Designing a minibinder against a Desulfosarcina phasin domain protein

The target is a phasin domain-containing protein from Desulfosarcina, possibly a single domain of the full protein. Its binding site is largely helical and draws on two stretches, one near each end of the chain, where methionines, phenylalanines and other oily side chains lie among polar ones.

Target sequence: MDQKQMFKHMVDFNQVVFYNFFQALTLFQSQIERIANSAIDQADWIPDESLKAIELWDKSFKAACGHFRSNVDQSYEQIKKYFSG

The binder has 67 residues arranged in three helices.

Starting binder sequence: SNGDADDDAEILALSFRAYELIQKILSGDASPGTLSEYFSVSREILKKAADRSPRAKKIYDDLQALL

Predicted structure:
């Protein structure tokens, strides 16, 4: 295995570590959503303002995670090009 | 178990450090020290993952054979 191919495999594995991290974040977010939905189902009178805040937080967190994932993917693609030539 | 969770936390911390070093390299700070630290961090990730990842073990062993 030559030096450039070795480097590519090393970088690819570091990227896999981030994929595993993003998958864990997705599972964690899903559990938070399950807990919140269960609490809402048990409470008949949750104010609209509280529901909107929960929804905004959920959307904002997912968007932030998506942007970070995209930046990680782009950065790893760029670094592979940097070392290729 | 708790041992696996501790290793996962260390691997994750090293991965964020590696990402920071990538950002420095891409921004133009690709000094020999920065490059050396990136390779060192990346090798440590592979070392810590090798017991549970055949992929990491192969890469780590191949690196050791070159050194």
């Amino acid at each position: 295995m030559d030096q450039k191919q070795m480097f590519k495999h090393m970088v690819d594995f570091n990227q896999v570590v981030f994929y595993n991290f993003f998958q864990a974040l997705t599972l964690f977010q899903s559990q938070i959503e399950r807990i919140a939905n269960s609490a809402i189902d048990q409470a008949d009178w949750i104010p609209d303002e509280s529901l909107k805040a929960i929804e905004l937080w959920d959307k904002s967190f997912k968007a932030a995670c998506g942007h970070f994932r995209s930046n990680v993917d782009q950065s790893y693609e760029q670094i592979k090009k940097y070392f290729s030539g | 178990s708790n041992g696996d969770a501790d290793d996962d936390a260390e691997i994750l911390a090293l991965s964020f450090r590696a990402y920071e070093l990538i950002q420095k390299i891409l921004s133009g700070d690709a000094s020999p020290g920065t490059l050396s630290e990136y390779f060192s961090v990346s090798r440590e990730i592979l070392k810590k993952a090798a017991d549970r990842s055949p992929r990491a073990k192969k890469i780590y062993d191949d690196l050791q054979a070159l050194l």

At the outset, binder helix 1 lies against target V17, F18 and F21 and the later stretch around S75 and I79. Helix 2 covers target F7, M10, F13 and N14, while helix 3 runs past target M6, H9 and F13.

Every structure and outcome here comes from computation, with no laboratory measurement behind it. Each mutant is made from the best design so far, called the incumbent, and is compared with it.

1. Problem: Does binding get worse or better with L63Y, in binder helix 3? Solution: Better, the prediction says. The leucine touches only target M6, whereas the tyrosine reaches both M6 and M10. Flexible, sulfur-bearing methionines tend to sit well against aromatic rings, which may explain the gain. Elsewhere, binder I59 lets go of target M10, and binder Y19 picks up target Y76. This mutant becomes the incumbent.

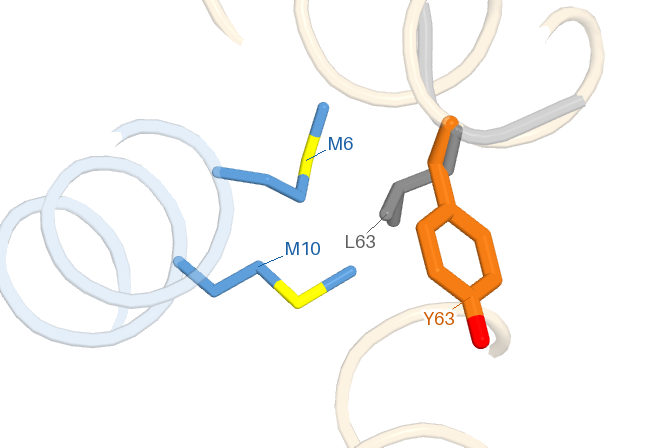
Binder swap L63Y beside target M6 and M10, with the old side chain in gray, the new one in orange and target residues in blue. In every panel, a dashed line is a polar contact in that particular model; only those that persist from model to model count as bonds in the text.

2. Problem: Could D62E, next door in helix 3, boost the binder's hold on the target? Solution: No, predicted binding stays about level. The aspartate rests against target M1, and the longer glutamate only grazes M1 and M6. Binder L35 also trades target F83 for F7. Keeping the negative charge while adding one carbon seems to offer the methionines little that is new. The incumbent keeps D62.

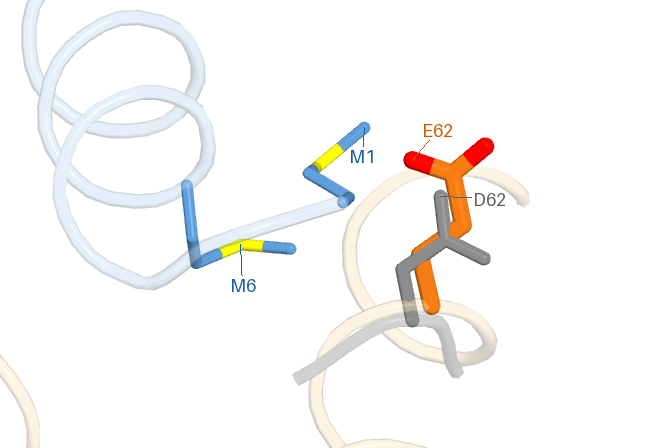
Binder swap D62E with target M1 and M6.

3. Problem: Suppose the incumbent acquires A56V and D62L, both in helix 3: which way does binding move? Solution: Sharply downward, by the prediction. Beforehand, binder A56 sits against target F13 and binder D62 against target M1. The mutant cannot be placed reliably on the target, so its contacts are unknown. A branched valine might crowd the ring, or losing the acid might matter, but we cannot divide the blame. Neither swap is kept.

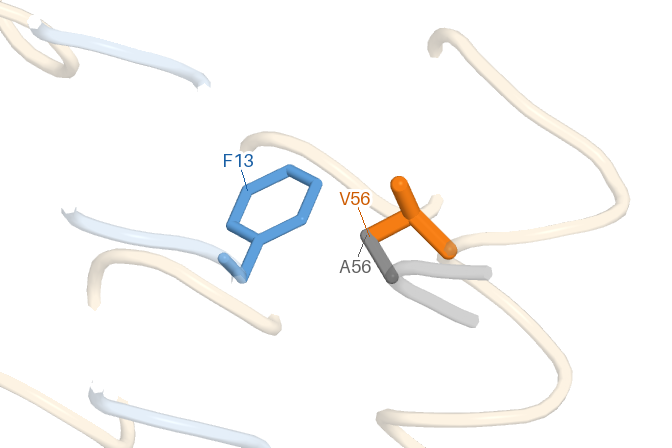
Binder swap A56V near target F13, with the mutant laid onto the earlier design's pose.

4. Problem: What does Y38I, in binder helix 2, do to affinity? Solution: It lowers predicted affinity a great deal. The incumbent's tyrosine lies against target F7 and V11, and with isoleucine no trustworthy arrangement of the complex emerges. Isoleucine is still hydrophobic, but it is shorter, branches near the backbone and has no hydroxyl, so the position plausibly needs tyrosine's particular reach and shape. Y38 stays.

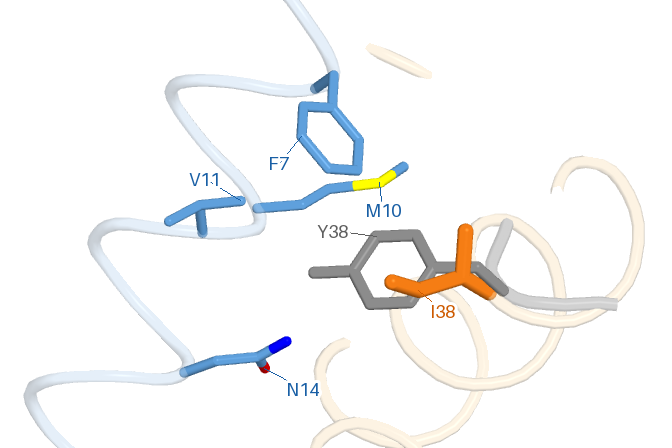
Binder swap Y38I among target F7, M10, V11 and N14.

5. Problem: Is S15N, in binder helix 1, a gain or a loss for binding? Solution: A predicted gain. The serine contacts only target F18. Asparagine keeps that contact, settles against target N14 and V17, and hydrogen bonds to both the backbone and the side chain of N14. An amide can donate and accept hydrogen bonds, which probably suits this polar spot in oily surroundings. Binder Y38 also gains contact with target M10 and a hydrogen bond to the backbone of target V11, while binder Y19 loses target F68. S15N is carried forward alongside L63Y.

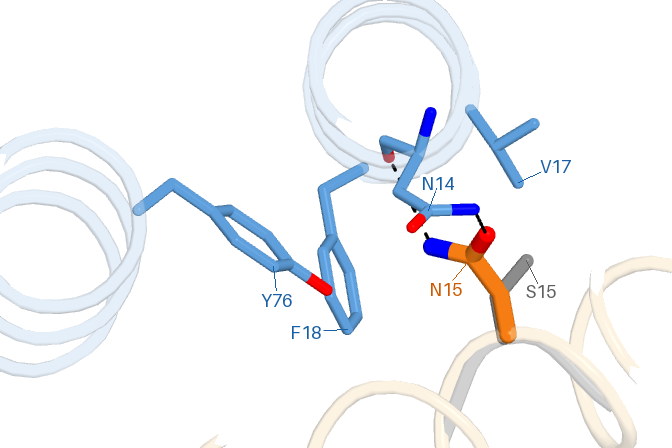
Binder swap S15N with target N14, V17, F18 and Y76.

6. Problem: Is binding better or worse with L26I, toward the end of binder helix 1? Solution: Neither, as far as the prediction can tell. Leucine and isoleucine both lean on target S75, Q78 and I79, and their equal size and similar greasiness appear to make them interchangeable here. A hydrogen bond appears between binder Y19 and target S75 without clear benefit. The incumbent retains L26.

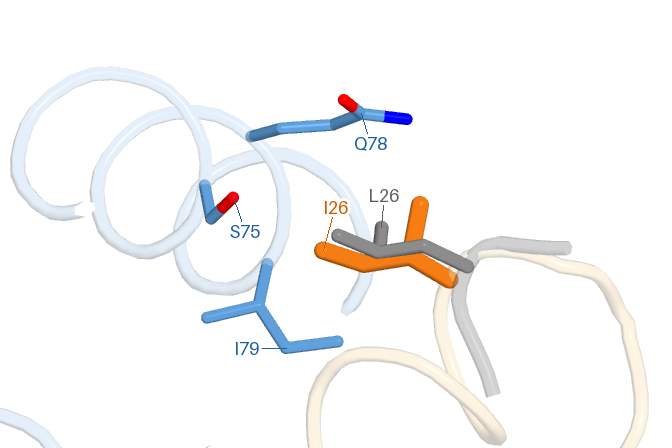
Binder swap L26I beside target S75, Q78 and I79.

7. Problem: Could L26F, at the same binder position, strengthen binding? Solution: No, it is expected to weaken binding severely. Where leucine fits against target S75, Q78 and I79, the phenylalanine mutant finds no dependable placement. Taken with the tolerated isoleucine, this suggests room for a medium aliphatic side chain but too little for a rigid ring. The swap is dropped.

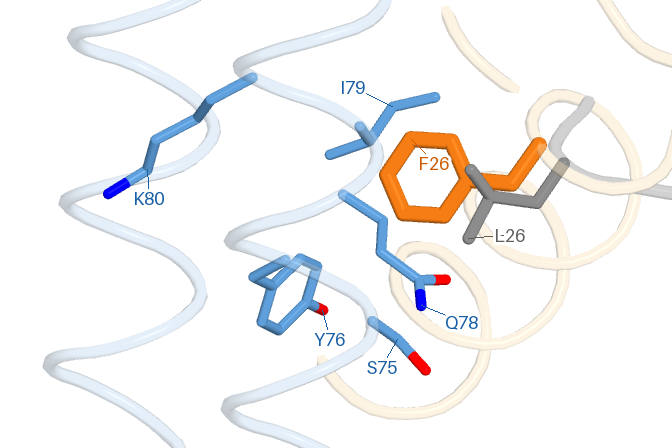
Binder swap L26F laid onto the earlier design's pose, near target S75, Y76, Q78, I79 and K80.

8. Problem: If the incumbent takes on S42A in helix 2, where does binding go? Solution: Probably nowhere, as computed binding stays about flat. Serine and alanine each touch target M10, so the serine hydroxyl seems to contribute little in this incumbent. New contacts from binder L35 to target F7 and from binder F39 to target Q3 make no evident difference. The swap is not adopted.

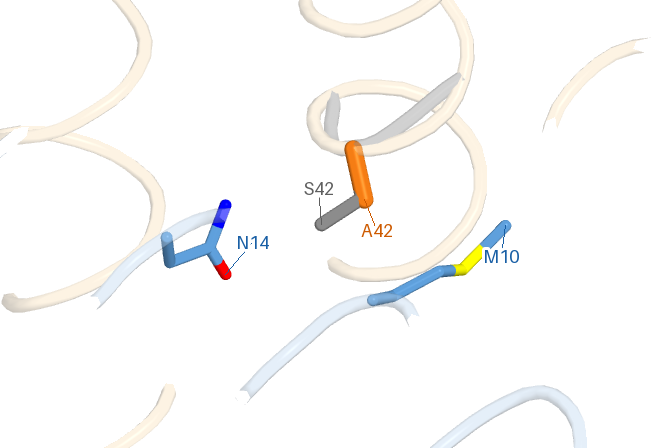
Binder swap S42A with target M10 and N14.

9. Problem: What do N15Q and Y19G, together in binder helix 1, do to affinity? Solution: They cut modelled affinity steeply. In the incumbent, N15 hydrogen bonds to target N14, and binder Y19 lies against target F18, V72 and Y76. The mutant's position is too uncertain for contacts to be read. Glutamine pushes the amide farther out, while glycine removes a whole ring and tends to loosen helices. Either swap could be responsible, and both are discarded.

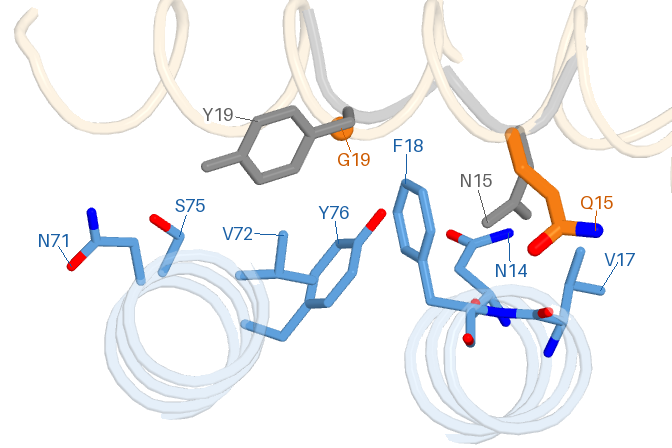
Binder swaps N15Q and Y19G laid onto the earlier design's pose, with target residues including N14, F18, V72 and Y76.

10. Problem: Would you call N15G alone a gain or a loss for the binder? Solution: A large predicted loss. Glycine has no side chain to reproduce the asparagine's hydrogen bonds to target N14 or its contacts with target V17 and F18, and no convincing complex results. Added flexibility in helix 1 may compound the damage. Asparagine has now outdone both serine and glycine, and it remains.

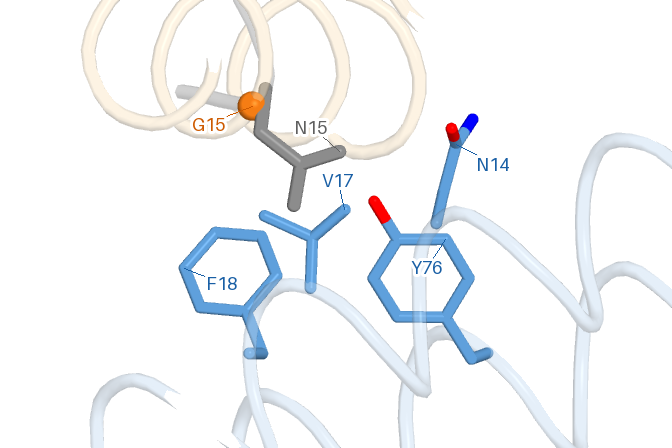
Binder swap N15G beside target N14, V17, F18 and Y76.

11. Problem: Does binding get worse or better with L12F in binder helix 1 and S42N in helix 2? Solution: Better, according to the prediction. The leucine touches target F21, while phenylalanine spans both F18 and F21, putting a ring among rings. The asparagine keeps serine's contact with target M10 and adds a hydrogen bond to target N14. Binder L35 gains target F7 and binder F39 gains target Q3, while binder F16 loses target F18. Both swaps make chemical sense, but neither is tried alone, so the credit belongs to the pair. Both enter the incumbent.

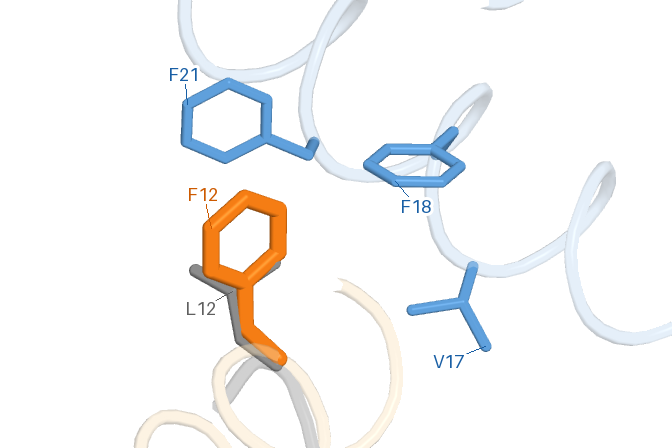
Binder swap L12F with target V17, F18 and F21.

12. Problem: Could Y38W, in binder helix 2, boost binding? Solution: No, modelled binding falls a long way. Tyrosine now contacts target F7 and M10 and hydrogen bonds to target N14 and the V11 backbone. Tryptophan holds no consistent contact, and the binder shifts on the target. Some new contacts form, but binder I11, I22 and I25 lose target V17, F7 and I79, respectively. Since smaller isoleucine and larger tryptophan both fare badly, a single ring tipped with a hydroxyl appears to be what fits. The incumbent stands.

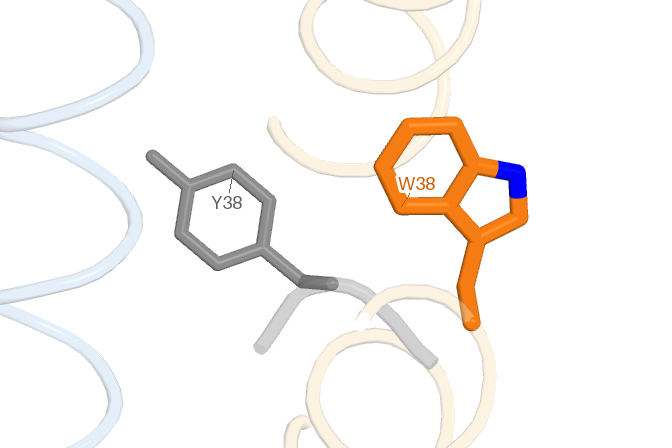
Binder swap Y38W, with the old binder laid onto the new pose and no target residue near enough to draw.

13. Problem: Imagine D62Y in the incumbent's helix 3: which direction does binding move? Solution: Far downward, in the calculation. Aspartate touches target M1, and tyrosine touches both M1 and M6. Binder N15 gains target F18, while binder F39 loses target Q3. These modest changes do not explain so large a fall. Because glutamate is tolerated, the negative charge may matter, although that is only an inference. D62 is retained.

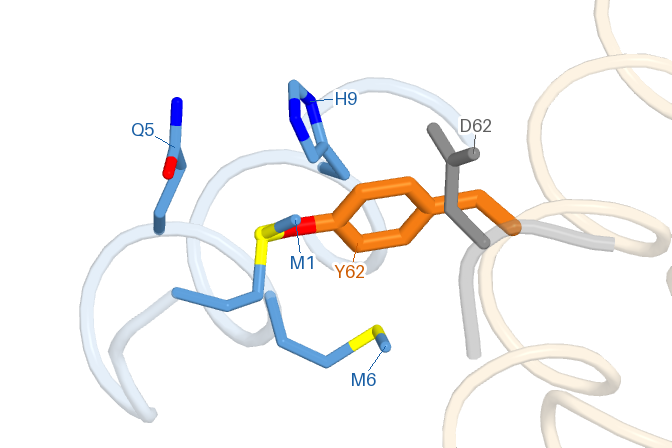
Binder swap D62Y among target M1, Q5, M6 and H9.

14. Problem: What happens to affinity with A18E in binder helix 1 and L35Q in helix 2? Solution: Predicted affinity drops heavily. The alanine only brushes target N14 and Y76, whereas glutamate hydrogen bonds to both and presses against Y76. The leucine's contact with target F7 gives way to a glutamine contact with target F83. Among other rearrangements, binder N15 loses its bond to the side chain of target N14, and binder I11 and F12 lose target V17 and F18, respectively. Burying a charge or giving up an oily contact could outweigh the new bonds, but the effects cannot be separated. Both swaps are left behind.

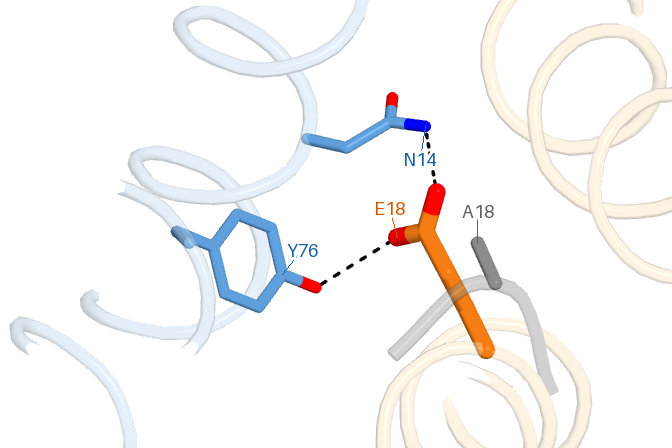
Binder swap A18E beside target N14 and Y76.

15. Problem: Is N42L, in binder helix 2, a gain or a loss for binding? Solution: A heavy computed loss. Asparagine touches target M10 and hydrogen bonds to target N14. Leucine contacts target F7, M10 and N14, but its side chain cannot make that bond. Binder N15 also loses its packing against target N14 and its bond to that residue's backbone. Small alanine is tolerated in an earlier incumbent, so the likely trouble is greasy bulk beside a polar residue, beyond the missing bond alone. The binder keeps N42.

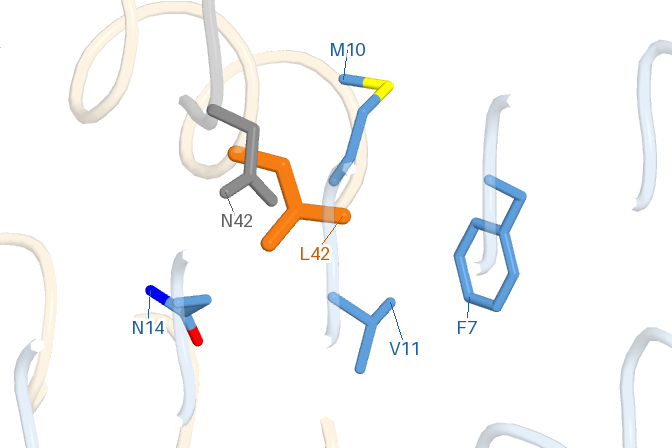
Binder swap N42L with target F7, M10, V11 and N14.

16. Problem: With A56E in binder helix 3, does the hold on the target weaken or strengthen? Solution: It weakens greatly, by the prediction. Both alanine and glutamate lie against target F13, but a charged group is probably a poor neighbour for that ring. Farther away, binder I22 and L35 lose target F7 and binder F39 loses target Q3, although binder L66 gains target M1. A preference for a small side chain would also fit the earlier double mutant containing A56V. The incumbent is unchanged.

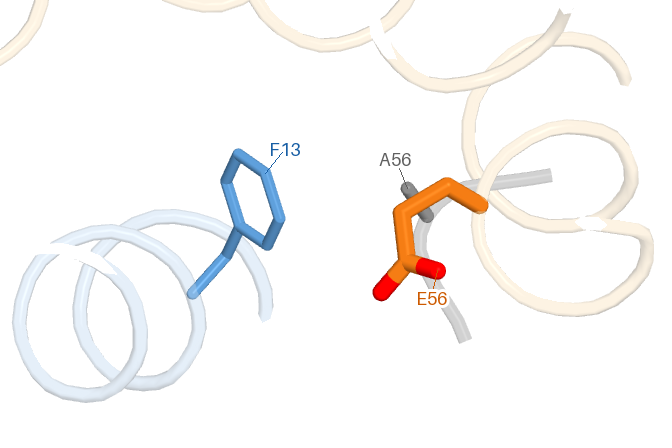
Binder swap A56E beside target F13.

The best design overall is mutant 11, which carries L12F, S15N, S42N and L63Y. Its predicted binding is far better than that of the starting design, and its interface is modelled with confidence.

Final binder sequence: SNGDADDDAEIFALNFRAYELIQKILSGDASPGTLSEYFSVNREILKKAADRSPRAKKIYDDYQALL

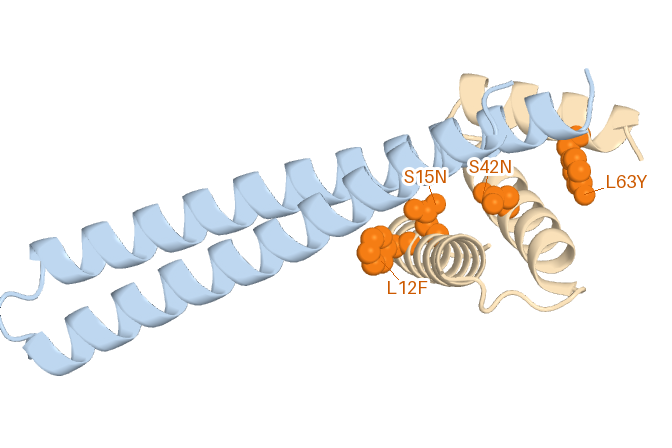
The whole final complex, with the target in pale blue, the binder in pale orange and the side chains that differ from the start as orange spheres.

What, then, does this target want from a binder? The predictions favor hydrogen bonding around target N14, enclosed by hydrophobic packing. Binder N15, Y38 and N42 all bond to that residue, making short amides at 15 and 42 and tyrosine at 38 the preferred set.

Around them, the predictions favor tyrosine at binder position 63 against target M6 and M10, and phenylalanine at 12 against target F18 and F21, the latter introduced only together with S42N. Binder Y19, I22 and L26 cover the target's later stretch, with leucine or isoleucine serving at 26. Binder F39 lies over target M6, F7 and M10, while binder I45, L46, A49 and the small A56 gather around target F13. An acidic residue appears to suit binder position 62.

The predictions argue against glycine at binder position 15, rings at 26 or 62, isoleucine or tryptophan at 38, leucine at 42 and glutamate at 56. Extra contacts alone are a poor guide, since several side chains touch more of the target while predicted binding falls. Size and polarity that match the neighbouring target residues seem to count for more.